Interviewer: The target is a DUF4166 domain-containing protein from Actinomycetota: MQRSAPRETDAAPQLDGHWAVERRGGLLPPLIGVRKRIAGDRGVTVVGPLPGVPFRVHGLELRYEAPLSGFVDRLVPEVGGFSGRAFFHGFEYGTFALTKLERGERGVRS

The starting antibody Fv, its heavy chain (HC) and light chain (LC) each numbered sequentially, is: VH: QITLKESGPTLVKPTQTLTLTCTFSGFSLNGPNLGVSWIRQPPGKALEWLASIFTYNVKRYNPSLKSRLTVTKDTSKNQVVLTMTNMDPVDTATYYCARSDDDVIDYWGQGTLVTVSS VL: DIQMTQSPSSLSTSVGDRVTITCRASQDILDDLAWYQQKPGKAPKLLIYDADLLQSGVASRFSGSGSGTDFTFTISSLQPEDVATYFCQQYFFDPPTFGQGTKLEIK

Designer: All structures and binding outcomes here are computed predictions, not measurements.

Interviewer: HC Ser28 has no steady target contact, and HC Val58 rests against target Pro49 and Leu50. With HC S28P/V58I, would the complex be more or less stable?

Designer: More stable, by prediction, so this becomes the incumbent. HC Pro28 makes no steady contact, while HC Ile58 meets the same nonpolar pair. Its extra carbon may improve the fit, but neither substitution is tested alone.

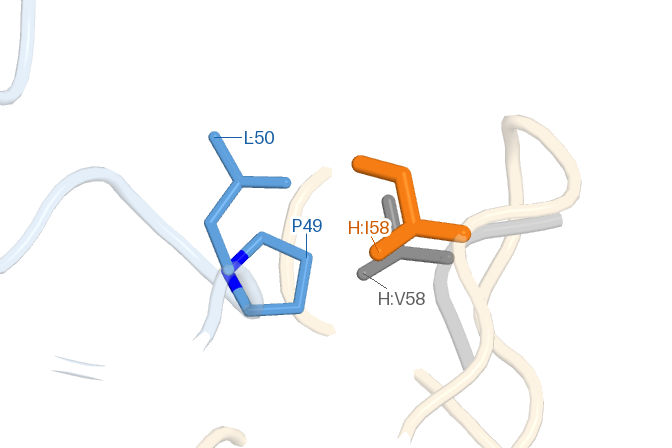
HC V58I beside target Pro49 and Leu50, with the old side chain gray, the new one orange and target residues blue. Each close-up shows one of several predicted models, with close polar atoms joined by dashes; a bond that most other predictions lack is treated as absent in the text.

Interviewer: HC Pro32 grazes target Pro49. Would HC P32K bind any differently from the incumbent?

Designer: Yes, more weakly in the prediction. The lysine finds no steady partner, although contacts appear elsewhere, including HC Asn33 with target Gly48. The contacts don't explain the decline.

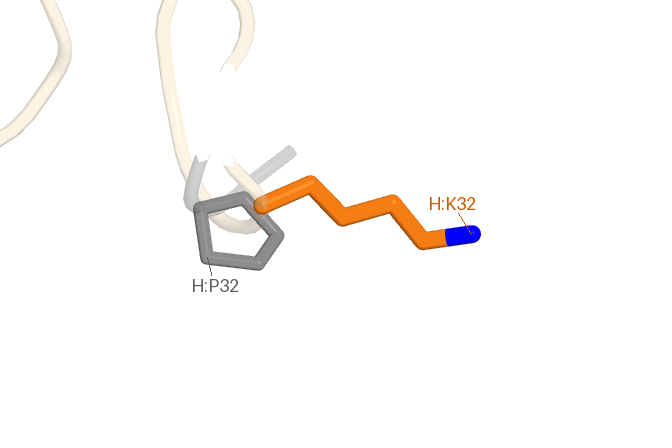
HC P32K, with no target residue near enough to draw.

Interviewer: HC Asn30 has no steady contact, and LC Asp32 hydrogen-bonds to target His18. Is HC N30S with LC D32F likely to make the binder stickier?

Designer: No, it is predicted to be less sticky. HC Ser30 stays unengaged. LC Phe32 lies against target His18 and Arg37 without the hydrogen bond, and LC Asp94 loses its bond to the target Gly52 backbone. Added packing may not repay those polar losses.

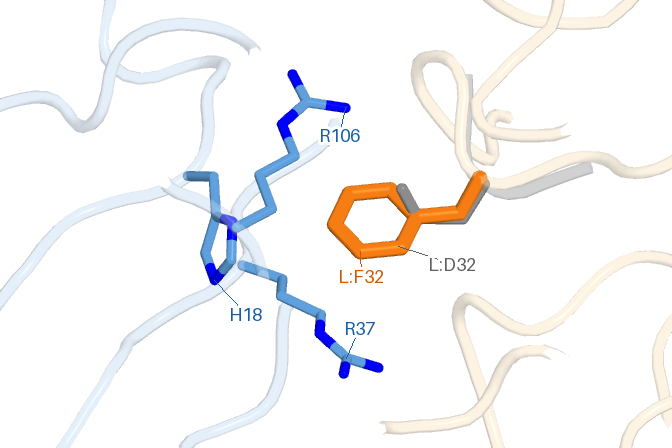
LC D32F with target His18, Arg37 and Arg106.

Interviewer: HC Ile58 contacts target Pro49 and Leu50. LC Asp28 touches target Ala39, near the like-charged target Asp16. How does HC I58W with LC D28F change binding?

Designer: It sharply erodes predicted binding. Both rings keep the old packing partners, and HC Asp102 gains a salt bridge to target Arg35, so the contacts offer no clear cause. One or both rings may be too bulky.

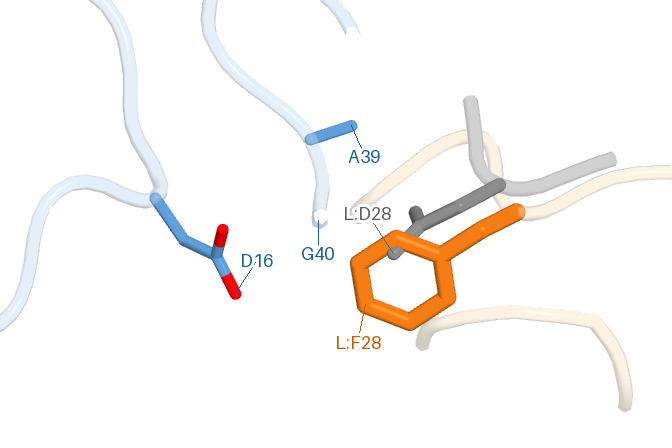
LC D28F with target Asp16, Ala39 and Gly40.

Interviewer: LC Gln55 has no steady target partner. Tell me what LC Q55E does to affinity.

Designer: It leaves computed affinity about unchanged, so the incumbent stays. The glutamate forms a salt bridge with target Arg109, but the cost of shedding water may offset that attraction.

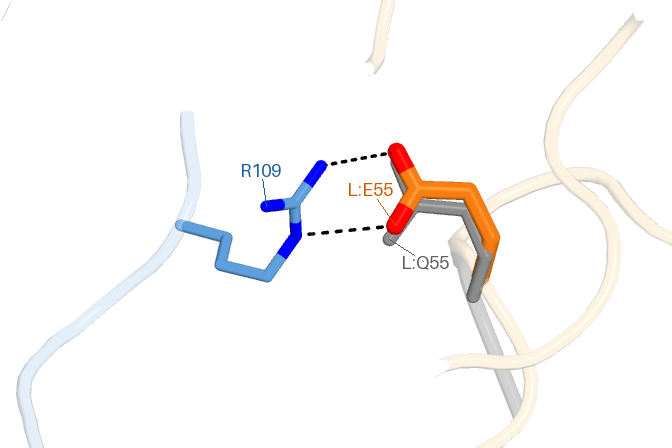
LC Q55E with target Arg109.

Interviewer: HC Arg99 lacks steady target contact, and LC Asp28 sits against target Ala39, near Asp16. Would HC R99K with LC D28E make the complex more or less stable?

Designer: About equally stable, as modelled, and neither is kept. HC Lys99 remains unengaged, and LC Glu28 keeps the same neighbours. Both charges are conserved, so any repulsion from target Asp16 probably persists.

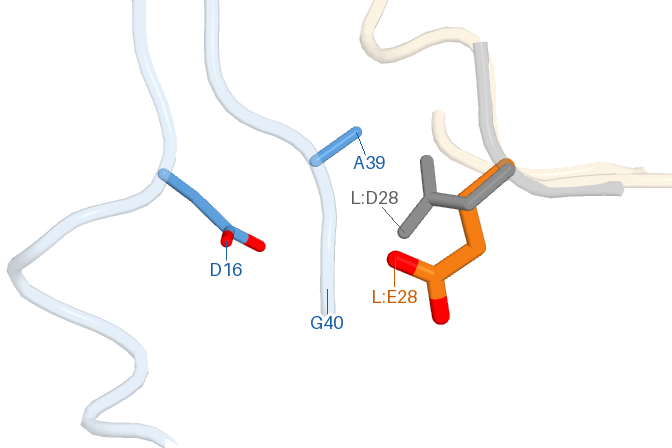
LC D28E with target Asp16, Ala39 and Gly40.

Interviewer: LC Asp52 forms a salt bridge with target Arg103. LC Phe92 makes a backbone hydrogen bond to target Arg37 and lies along Arg37, Ile38 and Ala39. Would LC D52T/F92M bind any differently?

Designer: Yes, predicted binding is weaker. LC Met92 preserves those contacts, but LC Thr52 offers target Arg103 only a hydrogen bond. LC Gln27 and Asp94 also lose their hydrogen bonds to the target. The missing charge pair may matter, though the substitutions aren't separated.

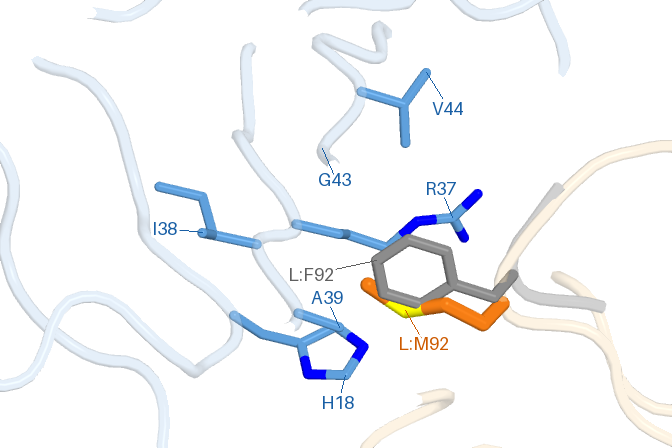
LC F92M with target residues including Arg37, Ile38 and Ala39.

Interviewer: LC Leu30 nestles among target Asp16, Gly17, Ile38 and Ala39, while LC Tyr91 brushes target Arg37. Is LC L30P/Y91K likely to be stickier?

Designer: No, it is expected to be far less sticky. No reliable bound arrangement emerges, so there are no new contacts to read. Proline might distort the loop, or lysine might repel target Arg37.

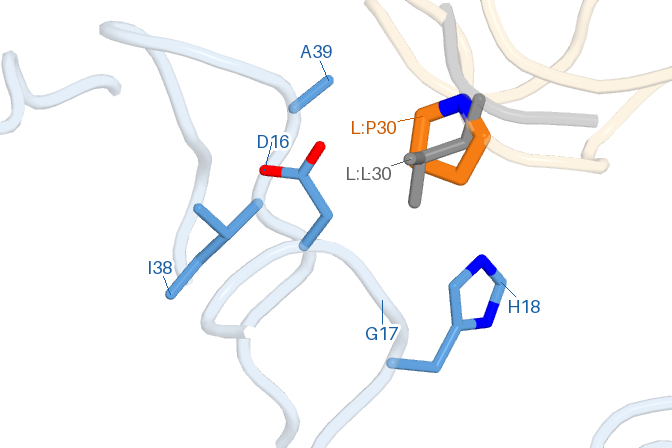
LC L30P with target Asp16, Gly17, His18, Ile38 and Ala39.

Interviewer: HC Arg99 has no steady partner, LC Asp28 touches target Ala39, and LC Phe92 covers target Arg37 through Ala39. Briefly, how does HC R99W with LC D28T/F92Y change binding?

Designer: It greatly erodes modelled binding, and the binder cannot be placed confidently. Tyrosine's hydroxyl could crowd the target strand, or tryptophan could reshape the HC loop, but no single substitution can be blamed.

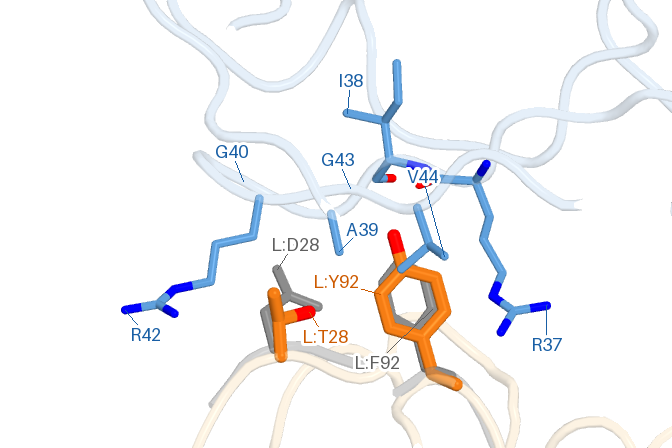
LC D28T/F92Y overlaid on the incumbent's pose, near target Arg37, Ile38, Ala39 and Arg42.

Interviewer: HC Asn33 skims target Gly48 and Pro49, and LC Leu30 contacts target Asp16, Gly17, Ile38 and Ala39. What does HC N33I with LC L30R do to affinity?

Designer: It lowers predicted affinity steeply, leaving the pose uncertain. A long, charged arginine plausibly fits poorly where leucine sits, although the HC substitution may contribute.

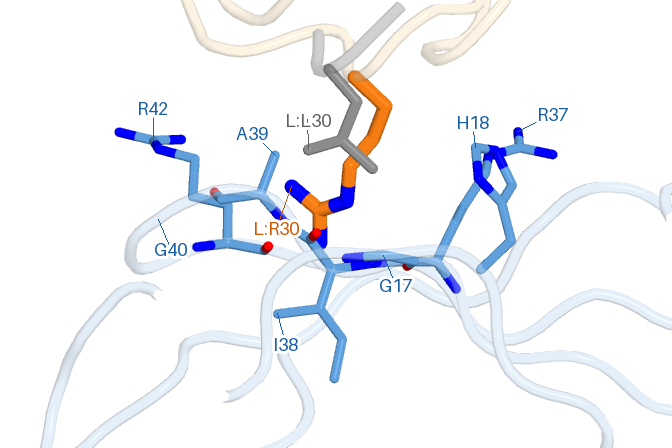
LC L30R overlaid on the incumbent's pose, near target Gly17, His18, Ile38 and Ala39.

Interviewer: LC Phe93 leans on target Arg42 and Val44. With LC F93M, would the complex be more or less stable?

Designer: More stable in the prediction, making this the incumbent. LC Met93 only brushes target Arg37, Gly43 and Val44. LC Leu30 gains contact with target His18, while LC Gln27 and Asp94 lose hydrogen bonds. A flexible side chain may let the neighbouring loops settle better, but the contacts alone don't explain the gain.

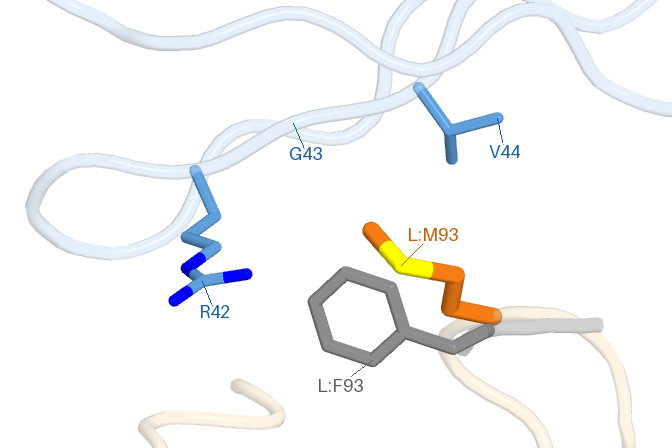
LC F93M with target Arg42, Gly43 and Val44.

Interviewer: HC Pro32 still grazes target Pro49. Would HC P32K bind any differently from this incumbent?

Designer: No, essentially no differently by prediction, and it isn't kept. The lysine again has no steady contact. Its earlier penalty apparently depends on the surrounding sequence.

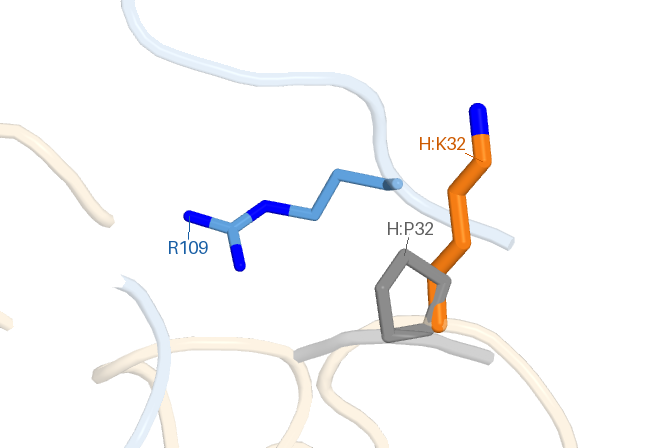
HC P32K with target Arg109.

Interviewer: LC Leu30 now touches target Asp16, Gly17, His18, Ile38 and Ala39. Is LC L30Y likely to make the binder stickier?

Designer: No, far less sticky as computed, with no dependable pose. This substitution stands alone, so the loss traces to LC position 30. The site probably accommodates leucine's compact, branched shape better than a large ring.

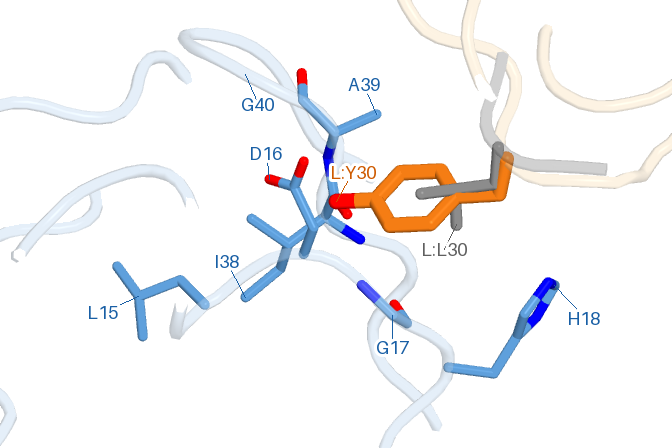
LC L30Y overlaid on the incumbent's pose, near target Asp16, Gly17, His18, Ile38 and Ala39.

Interviewer: HC Pro32 lightly touches target Pro49, while HC Thr55 and LC Gln55 lack steady contacts. How does HC P32K/T55I with LC Q55E change binding?

Designer: It boosts predicted binding, and all three are carried forward. HC Lys32 grazes target Pro49, and HC Ile55 has no steady partner. LC Glu55 and HC Asp106 both form salt bridges with target Arg109, and HC Arg60 hydrogen-bonds to the target Pro49 backbone. Those bonds may explain the gain. However, neither HC P32K nor LC Q55E helps alone in earlier designs, and HC T55I is never isolated, so credit belongs to the combination.

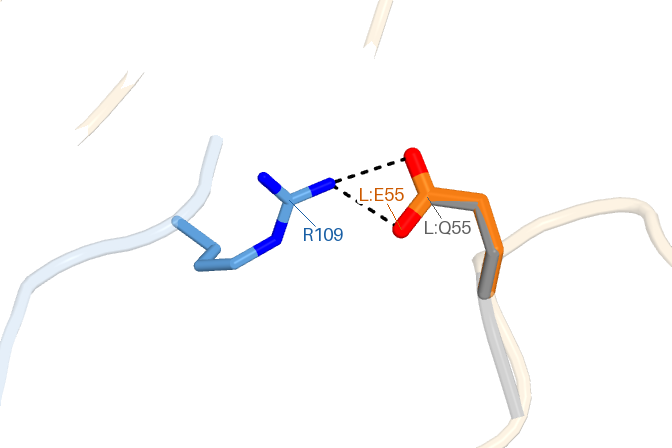
LC Q55E beside target Arg109.

Interviewer: HC Asp102 skims target Arg106, Gly107 and Val108, and LC Phe92 lies along target Arg37 through Ala39. Tell me what HC D102Y with LC F92D does to affinity.

Designer: It lowers expected affinity greatly, and no trustworthy pose remains. A small, charged aspartate probably cannot replace the ring's packing, though the HC tyrosine may also interfere.

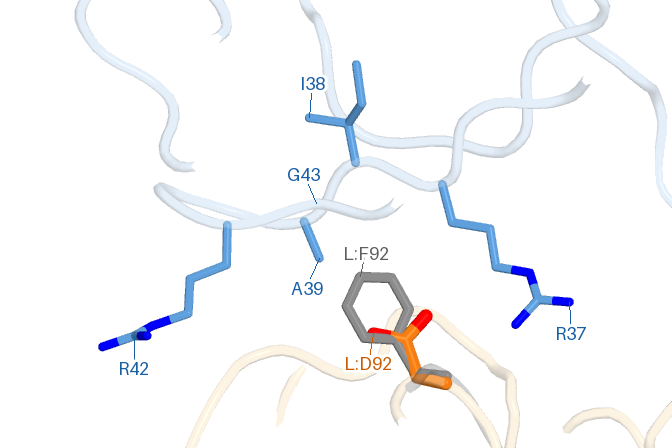
LC F92D overlaid on the incumbent's pose, near target Arg37, Ile38 and Ala39.

Interviewer: Which design is best overall?

Designer: The one with HC S28P/P32K/T55I/V58I and LC Q55E/F93M, predicted to bind far better than the start through a confidently modelled interface: VH: QITLKESGPTLVKPTQTLTLTCTFSGFPLNGKNLGVSWIRQPPGKALEWLASIFIYNIKRYNPSLKSRLTVTKDTSKNQVVLTMTNMDPVDTATYYCARSDDDVIDYWGQGTLVTVSS VL: DIQMTQSPSSLSTSVGDRVTITCRASQDILDDLAWYQQKPGKAPKLLIYDADLLESGVASRFSGSGSGTDFTFTISSLQPEDVATYFCQQYFMDPPTFGQGTKLEIK

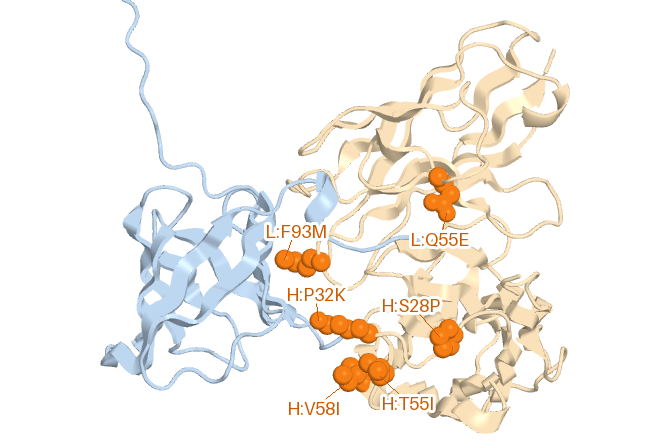
The whole final complex, target pale blue and binder pale orange, with side chains that differ from the start as orange spheres.

Interviewer: What does this target want from a binder?

Designer: The predictions favor nonpolar packing flanked by acidic side chains. LC Leu30 and Phe92 cover the target strand around Ile38 and Ala39, and methionine is preferred over phenylalanine at LC position 93. HC Phe54, Ile58 and Arg60 hold the target loop from Pro49 to Pro51.

The target's arginines take acidic partners: HC Asp103 for Arg37, LC Asp31 for Arg103 and Arg106, LC Asp52 for Arg103, and LC Glu55 with HC Asp106 for Arg109. LC Asp32 adds a hydrogen bond to target His18.

Most clearly, the predictions favor keeping leucine at LC position 30 and avoiding tyrosine there. Less directly, since the evidence comes from combined substitutions, they argue against replacing LC Phe92, removing the acids at LC positions 32 and 52, or putting large rings at both HC position 58 and LC position 28.